Mutational analysis of an antibody Fv against a cyanobacterial MpsC domain

The surface covered by the binder was largely helical, with several arginines, small nonpolar patches and a glutamate, and was bordered by loops. It belonged to a Na+-translocating membrane potential-generating system MpsC domain-containing protein from Cyanophyceae. All complex structures were predicted, and effects on binding were computed from their interfaces rather than measured.

The target sequence was: MDSSFPTRGQLERTLSQRIQALYRAQLEHRPSQVFCQMFDEKIAIILEDVVTQPEQLLVESGKEELGEKVREELDQALQPQLKDLIEEIVGVEVLDILSNTKIETGRTATVAILASPPSVRNS

The starting Fv was: VH: QVELVQSGAEVKKPGESLKISCKGSGYDPDLYAIGWVRQAPGKGLEWMGIIDPEDGYTRYSPSFQGQVTISADKSISTAYLQWSSLKASDTAMYYCATLHLLSLKLDYWGQGTLVTVSS VL: DIALTQPASVSGSPGQSITISCTGTSSDVFSKLKISWYQQHPGKAPKLMIYDDSKRPSGVSNRFSGSKSGNTASLTISGLQAEDEADYYCSSYEIPLEITVFGGGTKLTVL

Computed backbone of the complex, before any changes:
């Protein structure tokens, strides 16, 4: 009997779709792209165009340090929900999330560390 | 105001093809996918499959894999359910519904399309 | 694979409280599921009443409540009214497989 596990590509697509929805819902700002790649017990997640309008306004007003602090706090505030979302999708515990955002380029790079590789269909 | 409007009832013979539609409005396509649910006369709800309107990705329930085609036209906010060769056992009410991508609930439902397949 | 079992029917009198059960096969799997409940009047589309085990959507009466313990989820309707007479379905989403599963449905009769 064939197990109905998703493929790796299906999980990566679901991660990208739902992480984008998370940012859209929580920050009312949609990243232009969310790219997810799983390898072993790790997930690389790259987000493009993450800077919200209030953050951009702070930077344009010469308050770059405050803009960077706001981004740090937004990223930290989202991290529990991102952790929960990833765990729901891949079916394994997230042990750690390592993330950084460059506000000047509008990119976030995140690596999620999992307790074990997710179950996937080989093909 | 979210609204899902489905195409009208169909009466068909076995072996005929059919494509029914579900046109949506008032929801954010970044937050929702569209699912199809079957209800045979006097029976319960059965999940058929889902389509993500963003990229057209589909996932079918195993019972329906290869039996139907789910598709969408993002430009007119419309999802479709299609049979290439209807069977009498396809007689049922068919609903479309929104699946919220974070809470995974079926918030909004179309009014249903009754498909009757008889000799 | 998830299977959700509901009683075929329940009944109550106006003003009473009733509970509809939704039972899984394993407590370990079931505890990780998020249960939704749908109400369906004859000839009408289902309506979401409860999601995420116990949350009510906007516009749903607080007479409807949901809970989950062990391998059983429950929909409780207090202050039963004639308009509550309908079919009720529990449901869960199987996340890795992206499949929704429905219970068999429960017919509520108000006497």
């Amino acid at each position: 009997m064939d197990s109905s596990f998703p493929t790796r590509g299906q999980l990566e697509r679901t991660l990208s779709q739902r992480i984008q929805a998370l940012y859209r819902a929580q920050l009312e700002h949609r990243p232009s792209q969310v790219f997810c790649q799983m390898f072993d017990e790790k997930i690389a997640i790259i987000l493009e165009d993450v800077v919200t309008q209030p953050e951009q306004l702070l930077v344009e007003s010469g308050k770059e340090e405050l803009g960077e602090k706001v981004r740090e706090e937004l990223d930290q505030a989202l991290q529990p929900q991102l952790k929960d979302l990833i765990e729901e999708i891949v079916g394994v515990e997230v042990l750690d999330i390592l993330s950084n955002t460059k506000i000047e380029t509008g990119r976030t790079a995140t690596v999620a560390i999992l307790a074990s590789p997710p179950s996937v269909r080989n093909s | 105001q979210v609204e899902l409007v489905q195409s009208g009832a169909e009466v068909k013979k076995p072996g005929e093809s059919l494509k029914i539609s579900c046109k949506g409005s008032g929801y954010d396509p970044d937050l929702y996918a569209i699912g199809w649910v079957r209800q045979a006369p006097g029976k319960g709800l059965e999940w058929m499959g889902i389509i993500d309107p963003e990229d057209g990705y589909t996932r079918y329930s195993p019972s329906f894999q290869g039996q139907v085609t789910i598709s969408a036209d993002k430009s007119i906010s419309t999802a479709y359910l299609q049979w290439s060769s209807l069977k009498a056992s396809d007689t049922a009410m068919y609903y479309c519904a929104t699946l919220h991508l974070l809470s995974l609930k079926l918030d909004y439902w179309g009014q249903g399309t009754l498909v009757t397949v008889s000799s | 694979d998830i299977a959700l079992t509901q009683p075929a029917s329940v009944s109550g009198s106006p003003g009473q409280s009733i509970t509809i059960s939704c039972t899984g096969t394993s407590s370990d799997v079931f505890s990780k599921l998020k249960i939704s409940w749908y109400q369906q009047h004859p000839g009408k589309a289902p309506k979401l009443m409860i999601y995420d085990d116990s949350k009510r959507p906007s516009g749903v009466s607080n007479r409807f409540s949901g809970s989950k313990s062990g391998n059983t989820a429950s929909l409780t309707i207090s202050g039963l009214q004639a308009e509550d007479e309908a079919d009720y379905y529990c449901s869960s989403y199987e996340i890795p497989l992206e499949i929704t599963v429905f219970g068999g449905g429960t017919k509520l009769t108000v006497l």

Binder residues carry HC or LC for the heavy or light chain, and unprefixed residues belong to the target. Numbering runs sequentially along each chain.

At the start, HC D28, HC D30 and HC D55 formed salt bridges with R24, R30 and R13, respectively, while HC L31, HC L101 and HC L102 gathered around A21. LC K34 paired with E88, and CDR-L3 spanned the surface between P6 and I89. Each candidate was made from the running best and compared with it.

The first candidate, HC D55N + HC L101Y + HC L102G, changed the partner of R13 and the CDR-H3 leucines covering Q17, A21 and L22. It was predicted to be severely damaging. No reliable binding arrangement emerged, leaving no contacts to distinguish the effects of lost charge, added bulk and a missing side chain.

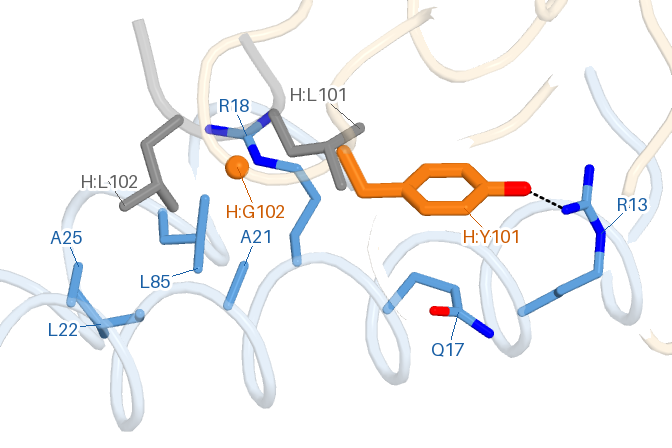
HC L101Y and HC L102G near Q17, A21 and L22, with old side chains gray, new ones orange and target residues blue. Only one of the repeated predictions is pictured each time, with dashes for its possible hydrogen bonds; the text follows the consensus of the predictions, so the two can differ.

In HC L104F + LC P96V + LC I99F, the original leucine had grazed R18, the proline had rested on P6, and the isoleucine had no stable contact. Computed binding went down. HC F104 lay against R18 and LC V96 reached P6, L11 and I89, but neighbouring contacts with S4, F5 and T14 disappeared, suggesting an unfavorable shift of CDR-L3.

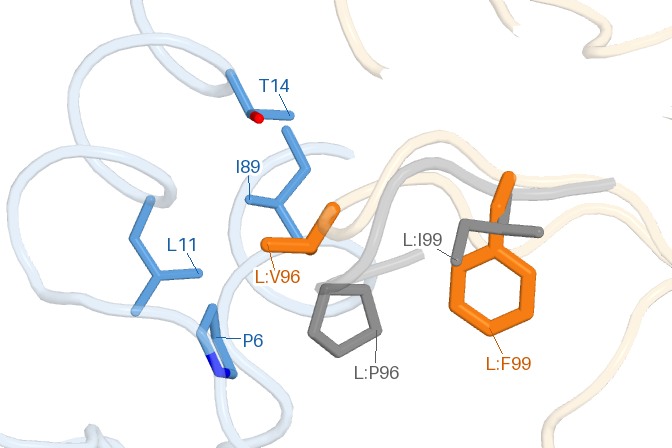
LC P96V and LC I99F with P6, L11, T14 and I89, the old binder superimposed on the new pose.

HC Y57H + HC L101D replaced a tyrosine lying against R13 and the leucine over Q17 and A21. The pair was expected to reduce affinity greatly. The binder could not be placed with confidence, although burying a carboxylate beside A21 was a plausible cost.

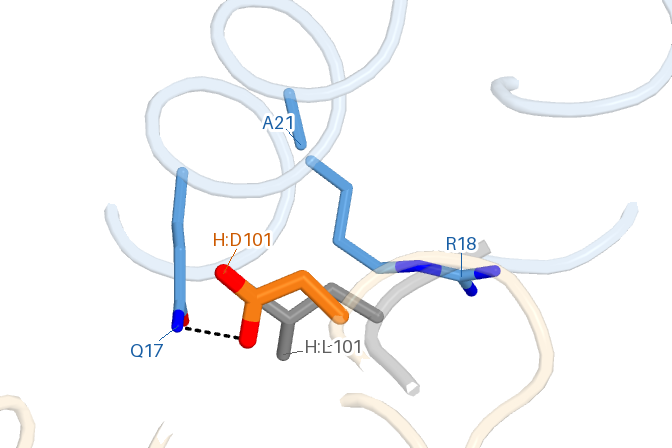
HC L101D with Q17, R18 and A21.

LC E98D shortened a glutamate that had hydrogen-bonded to T14. The mutation was predicted to improve binding and entered the running best. The aspartate had no persistent partner and LC L97 lost contact with F5, so these changes did not explain the gain.

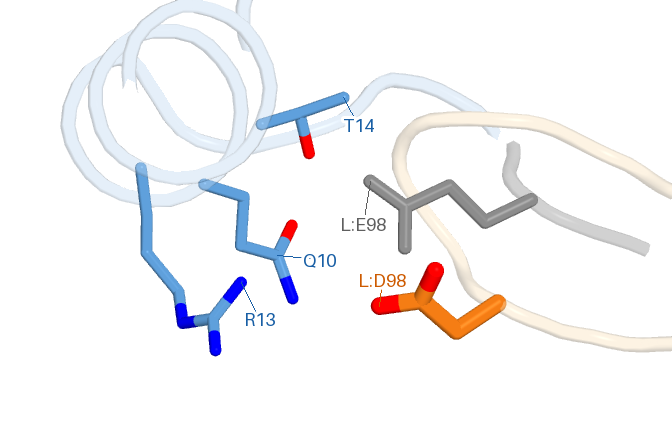
LC E98D with Q10, R13 and T14.

Next, HC R59S + HC L101E altered an arginine touching Q10 and a leucine now contacting Q17, R18 and A21. Computed binding fell sharply. The serine made no stable contact, the glutamate retained only a backbone hydrogen bond to R18, and HC D52 lost its bond to Q17. An acid again appeared a poor substitute for leucine, though its effect was not isolated.

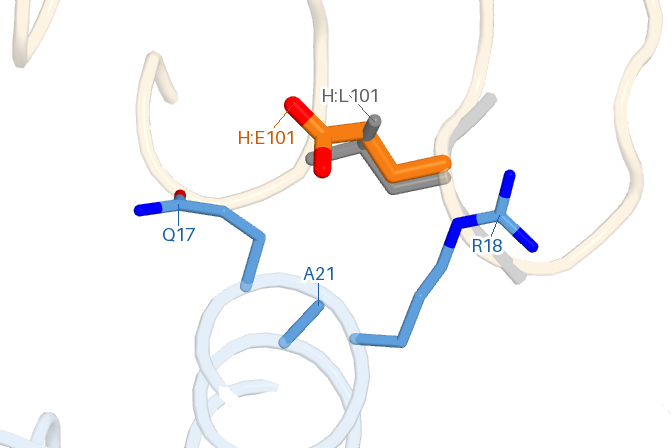
HC L101E beside Q17, R18 and A21.

HC Y57M + HC L102I + LC I99L changed the ring against R13, the leucine on A21 and L22, and a residue without a steady partner. This candidate was predicted to impair binding substantially. HC I102 kept the leucine's partners, whereas HC M57 left R13 and only brushed Q17. Losing aromatic packing against arginine may have mattered, as may the isoleucine's different shape.

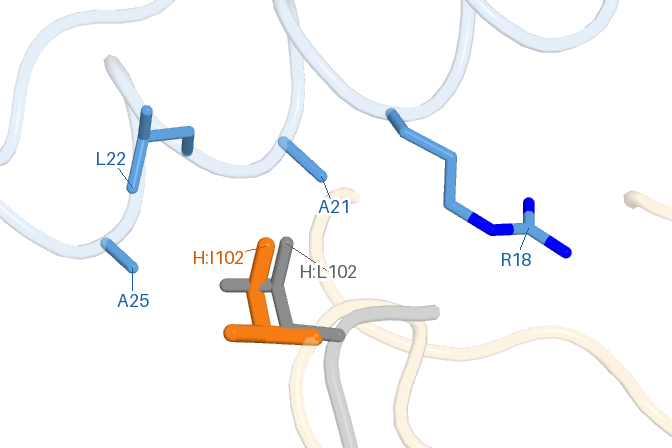
HC L102I with R18, A21, L22 and A25.

HC L104A + LC I95S trimmed a leucine at the fringe of R18 and E88 and an isoleucine seated against E88 and I89. The combination was expected to reduce affinity. The alanine was out of contact and the serine made only glancing contacts, probably leaving nonpolar surface around I89 uncovered.

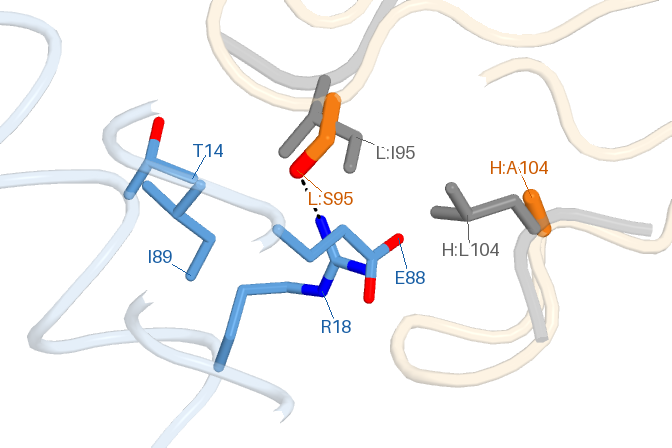
LC I95S and HC L104A with T14, R18, E88 and I89.

LC P96I exchanged the CDR-L3 proline then touching P6 and L11. On its own it was predicted to be damaging. The isoleucine retained P6 but lost L11, suggesting a poorer fit in this version of the interface.

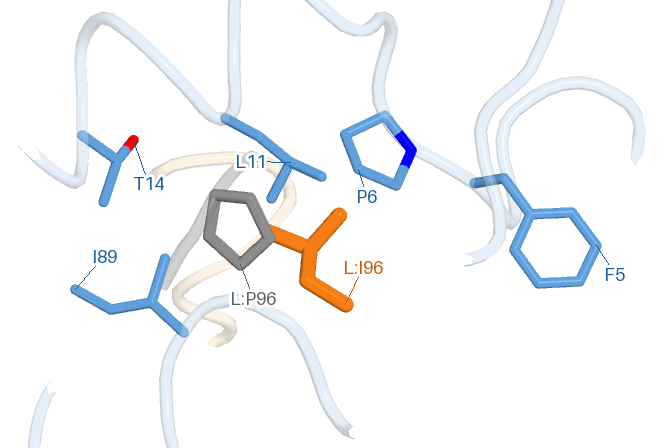
LC P96I with F5, P6, L11, T14 and I89.

HC E54R + LC T100A involved positions in CDR-H2 and CDR-L3 that had no lasting target contact. Computed binding went up, and both mutations were carried forward. LC P96 gained contact with T14, perhaps through a small loop adjustment. However, LC A100 stayed out of contact and HC R54 approached the like-charged R30, so the source of the benefit remained unclear.

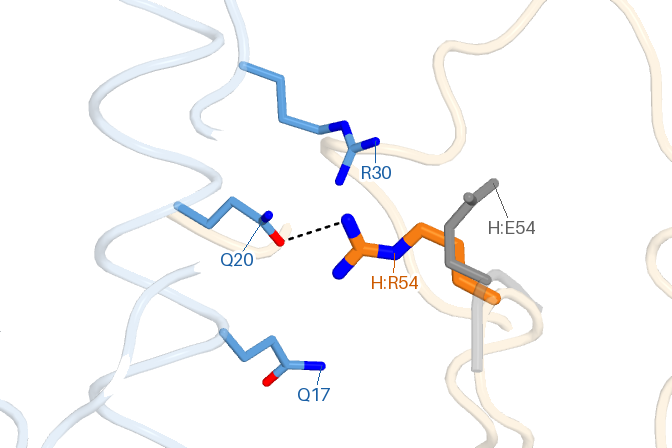
HC E54R with Q17, Q20 and R30.

HC D55Q neutralized the aspartate paired with R13. It was predicted to be tolerated, with no clear gain, and was not retained. The glutamine lay against Q17 and hydrogen-bonded to Q20, which may have offset the lost salt bridge.

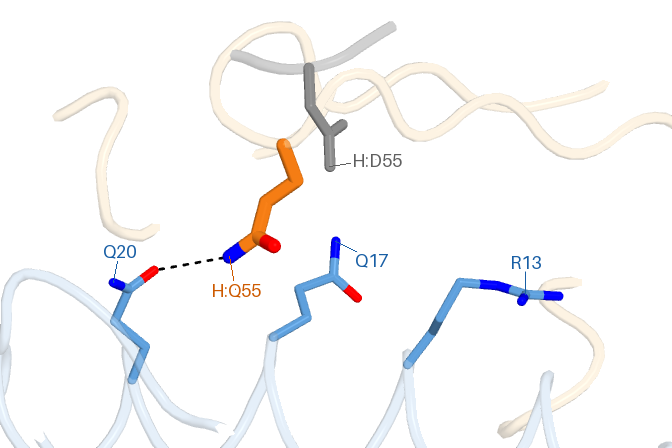
HC D55Q with R13, Q17 and Q20.

HC L101V shortened the leucine spanning Q17, R18 and A21. This mutation was predicted to impair binding. Valine preserved the R18 contacts, including the backbone hydrogen bond, but lost Q17 and A21, and CDR-H1 lost some packing against R24 and A25. Nonpolar character apparently did not suffice without leucine's reach.

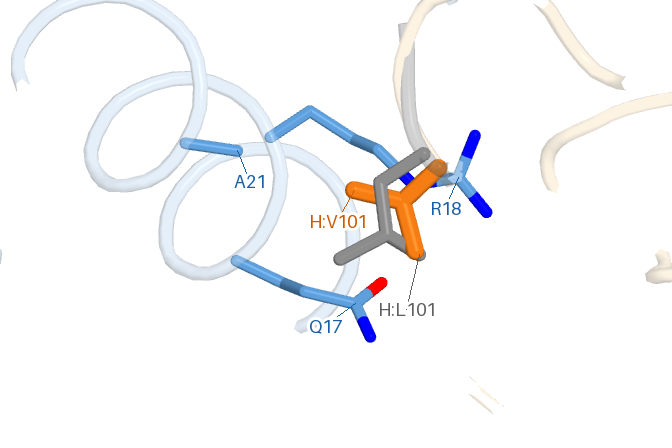
HC L101V near Q17, R18 and A21.

HC A33W + LC V29I enlarged residues in CDR-H1 and CDR-L1 that had not engaged the target. Computed binding was essentially unchanged, and the running best stood. The tryptophan met Q17 while HC D52 and HC L101 lost it, suggesting an even exchange of contacts. LC I29 remained unengaged.

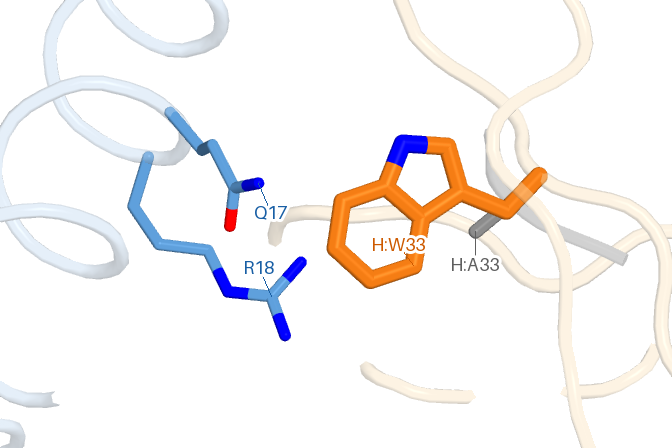
HC A33W with Q17 and R18.

HC D28S + HC L101I removed the acid paired with R24 and moved the branch point of the side chain on Q17, R18 and A21. A large reduction in affinity was expected. The isoleucine kept the same partners, but the serine only skimmed R24 and HC L31 lost A25. The missing salt bridge was a likely contributor, although altered branching could not be excluded.

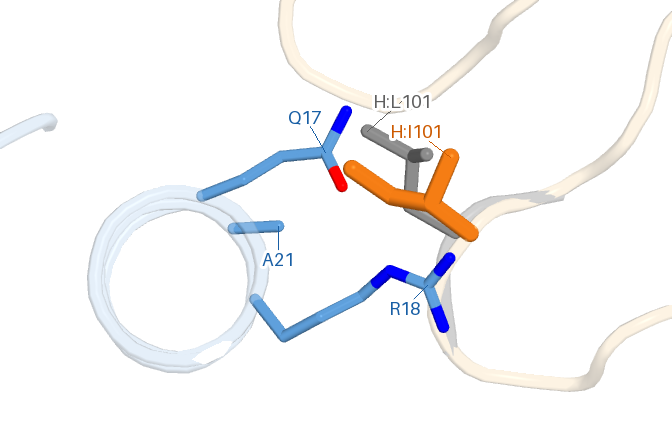
HC L101I with Q17, R18 and A21.

HC A33W + HC Y57D + LC P96I changed the uncontacted alanine, the tyrosine against R13, and the proline on P6, L11 and T14. Together they were predicted to be advantageous, and this candidate became the running best. HC D57 took over the R13 salt bridge from HC D55 and hydrogen-bonded to Q17, which HC W33 also touched. LC I96 met P6, Q10 and L11. Since the tryptophan and isoleucine had not helped earlier, the aspartate was a plausible source of the gain, but the mutations may have depended on one another.

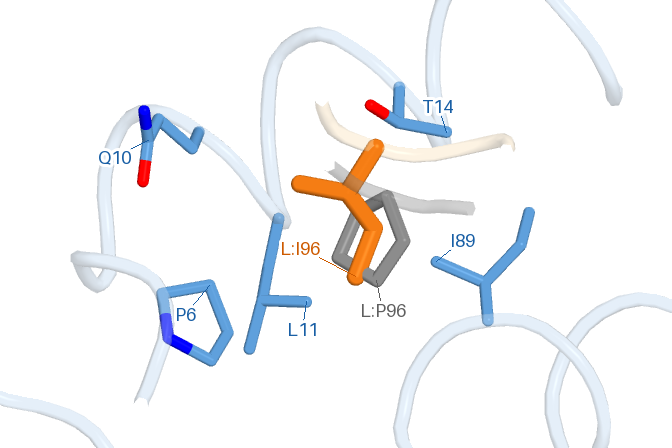
LC P96I with P6, Q10, L11, T14 and I89.

HC D57E + LC Y93V + LC L97R lengthened that partner of R13 and Q17 and replaced residues lightly touching R18 and Q10, respectively. Computed binding dropped steeply. The glutamate preserved the salt bridge and hydrogen bond, LC V93 lost contact, and LC R97 reached P6 and the S4 backbone. HC L101 and LC I95 no longer lay against R18, which may have been costly, but other contacts formed and the size of the loss was not readily explained.

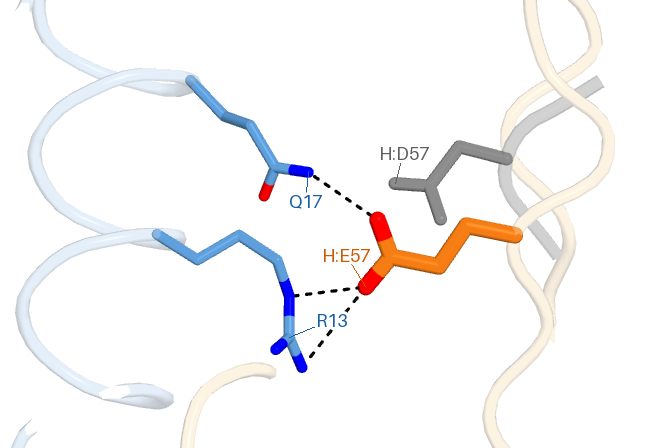
HC D57E with R13 and Q17.

HC R59N + HC L102V replaced an arginine now alongside R13 and the leucine on A21 and L22. The pair was predicted to be damaging. The asparagine made no stable contact, the valine kept the leucine's partners, and CDR-L3 lost contacts with T14 and Q10. Reduced packing may have outweighed any relief of charge repulsion.

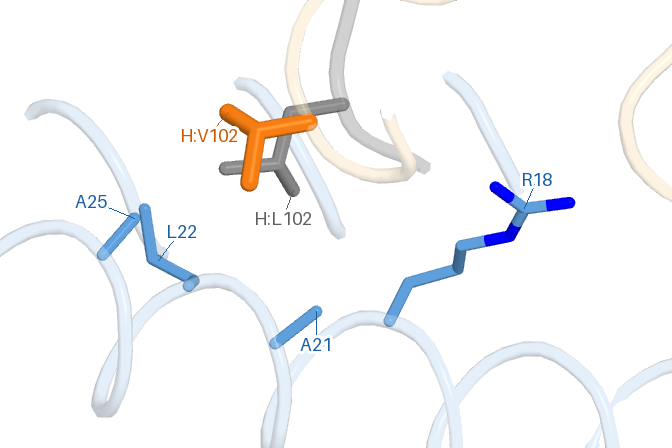
HC L102V with R18, A21, L22 and A25.

HC D57R + LC I96P reversed the charge facing R13 and Q17 and restored proline where isoleucine had touched P6, Q10 and L11. It was expected to reduce affinity markedly. HC R57 sat against R13, probably turning attraction into repulsion, while the proline kept only P6.

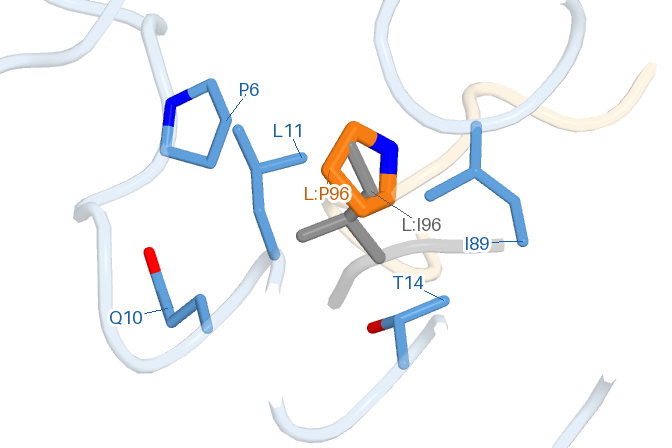
LC I96P with P6, Q10, L11, T14 and I89.

The best design overall carried HC A33W + HC E54R + HC Y57D + LC P96I + LC E98D + LC T100A. Its interface was modelled with confidence, and its predicted binding was far better than that of the starting Fv.

Its sequences were: VH: QVELVQSGAEVKKPGESLKISCKGSGYDPDLYWIGWVRQAPGKGLEWMGIIDPRDGDTRYSPSFQGQVTISADKSISTAYLQWSSLKASDTAMYYCATLHLLSLKLDYWGQGTLVTVSS VL: DIALTQPASVSGSPGQSITISCTGTSSDVFSKLKISWYQQHPGKAPKLMIYDDSKRPSGVSNRFSGSKSGNTASLTISGLQAEDEADYYCSSYEIILDIAVFGGGTKLTVL

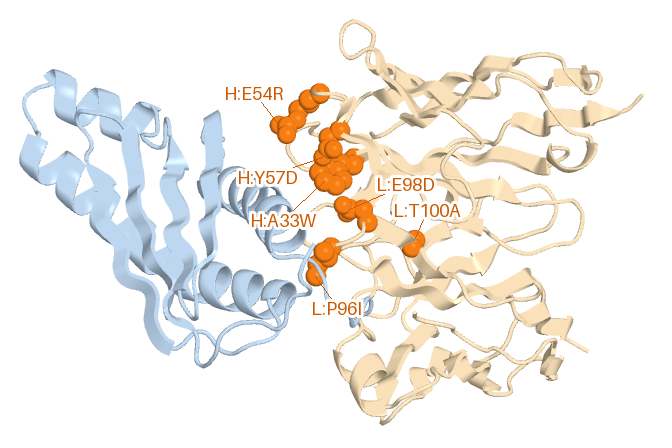
The whole final complex, with the target pale blue, the binder pale orange and side chains differing from the start as orange spheres.

Taken together, the predictions favored acidic side chains facing the target's arginines: HC D28 and HC D30 at R24 and R30, HC D57 at R13, and LC D98, which ultimately paired with R18. LC K34 complemented E88, although neither it nor HC D30 was varied. Nonpolar packing came from the leucines HC L31, HC L101 and HC L102 around A21, and from LC I95 against T14, R18 and I89. HC W33 on Q17 and LC I96 near P6 and L11 were favored only in combination with HC D57. The predictions argued directly against shortening HC L101 to valine. With the weaker evidence of combined mutations, they also disfavored an acid at that position, replacing HC L102, making LC I95 small and polar, removing the charge of HC D28, or reversing that of HC D57.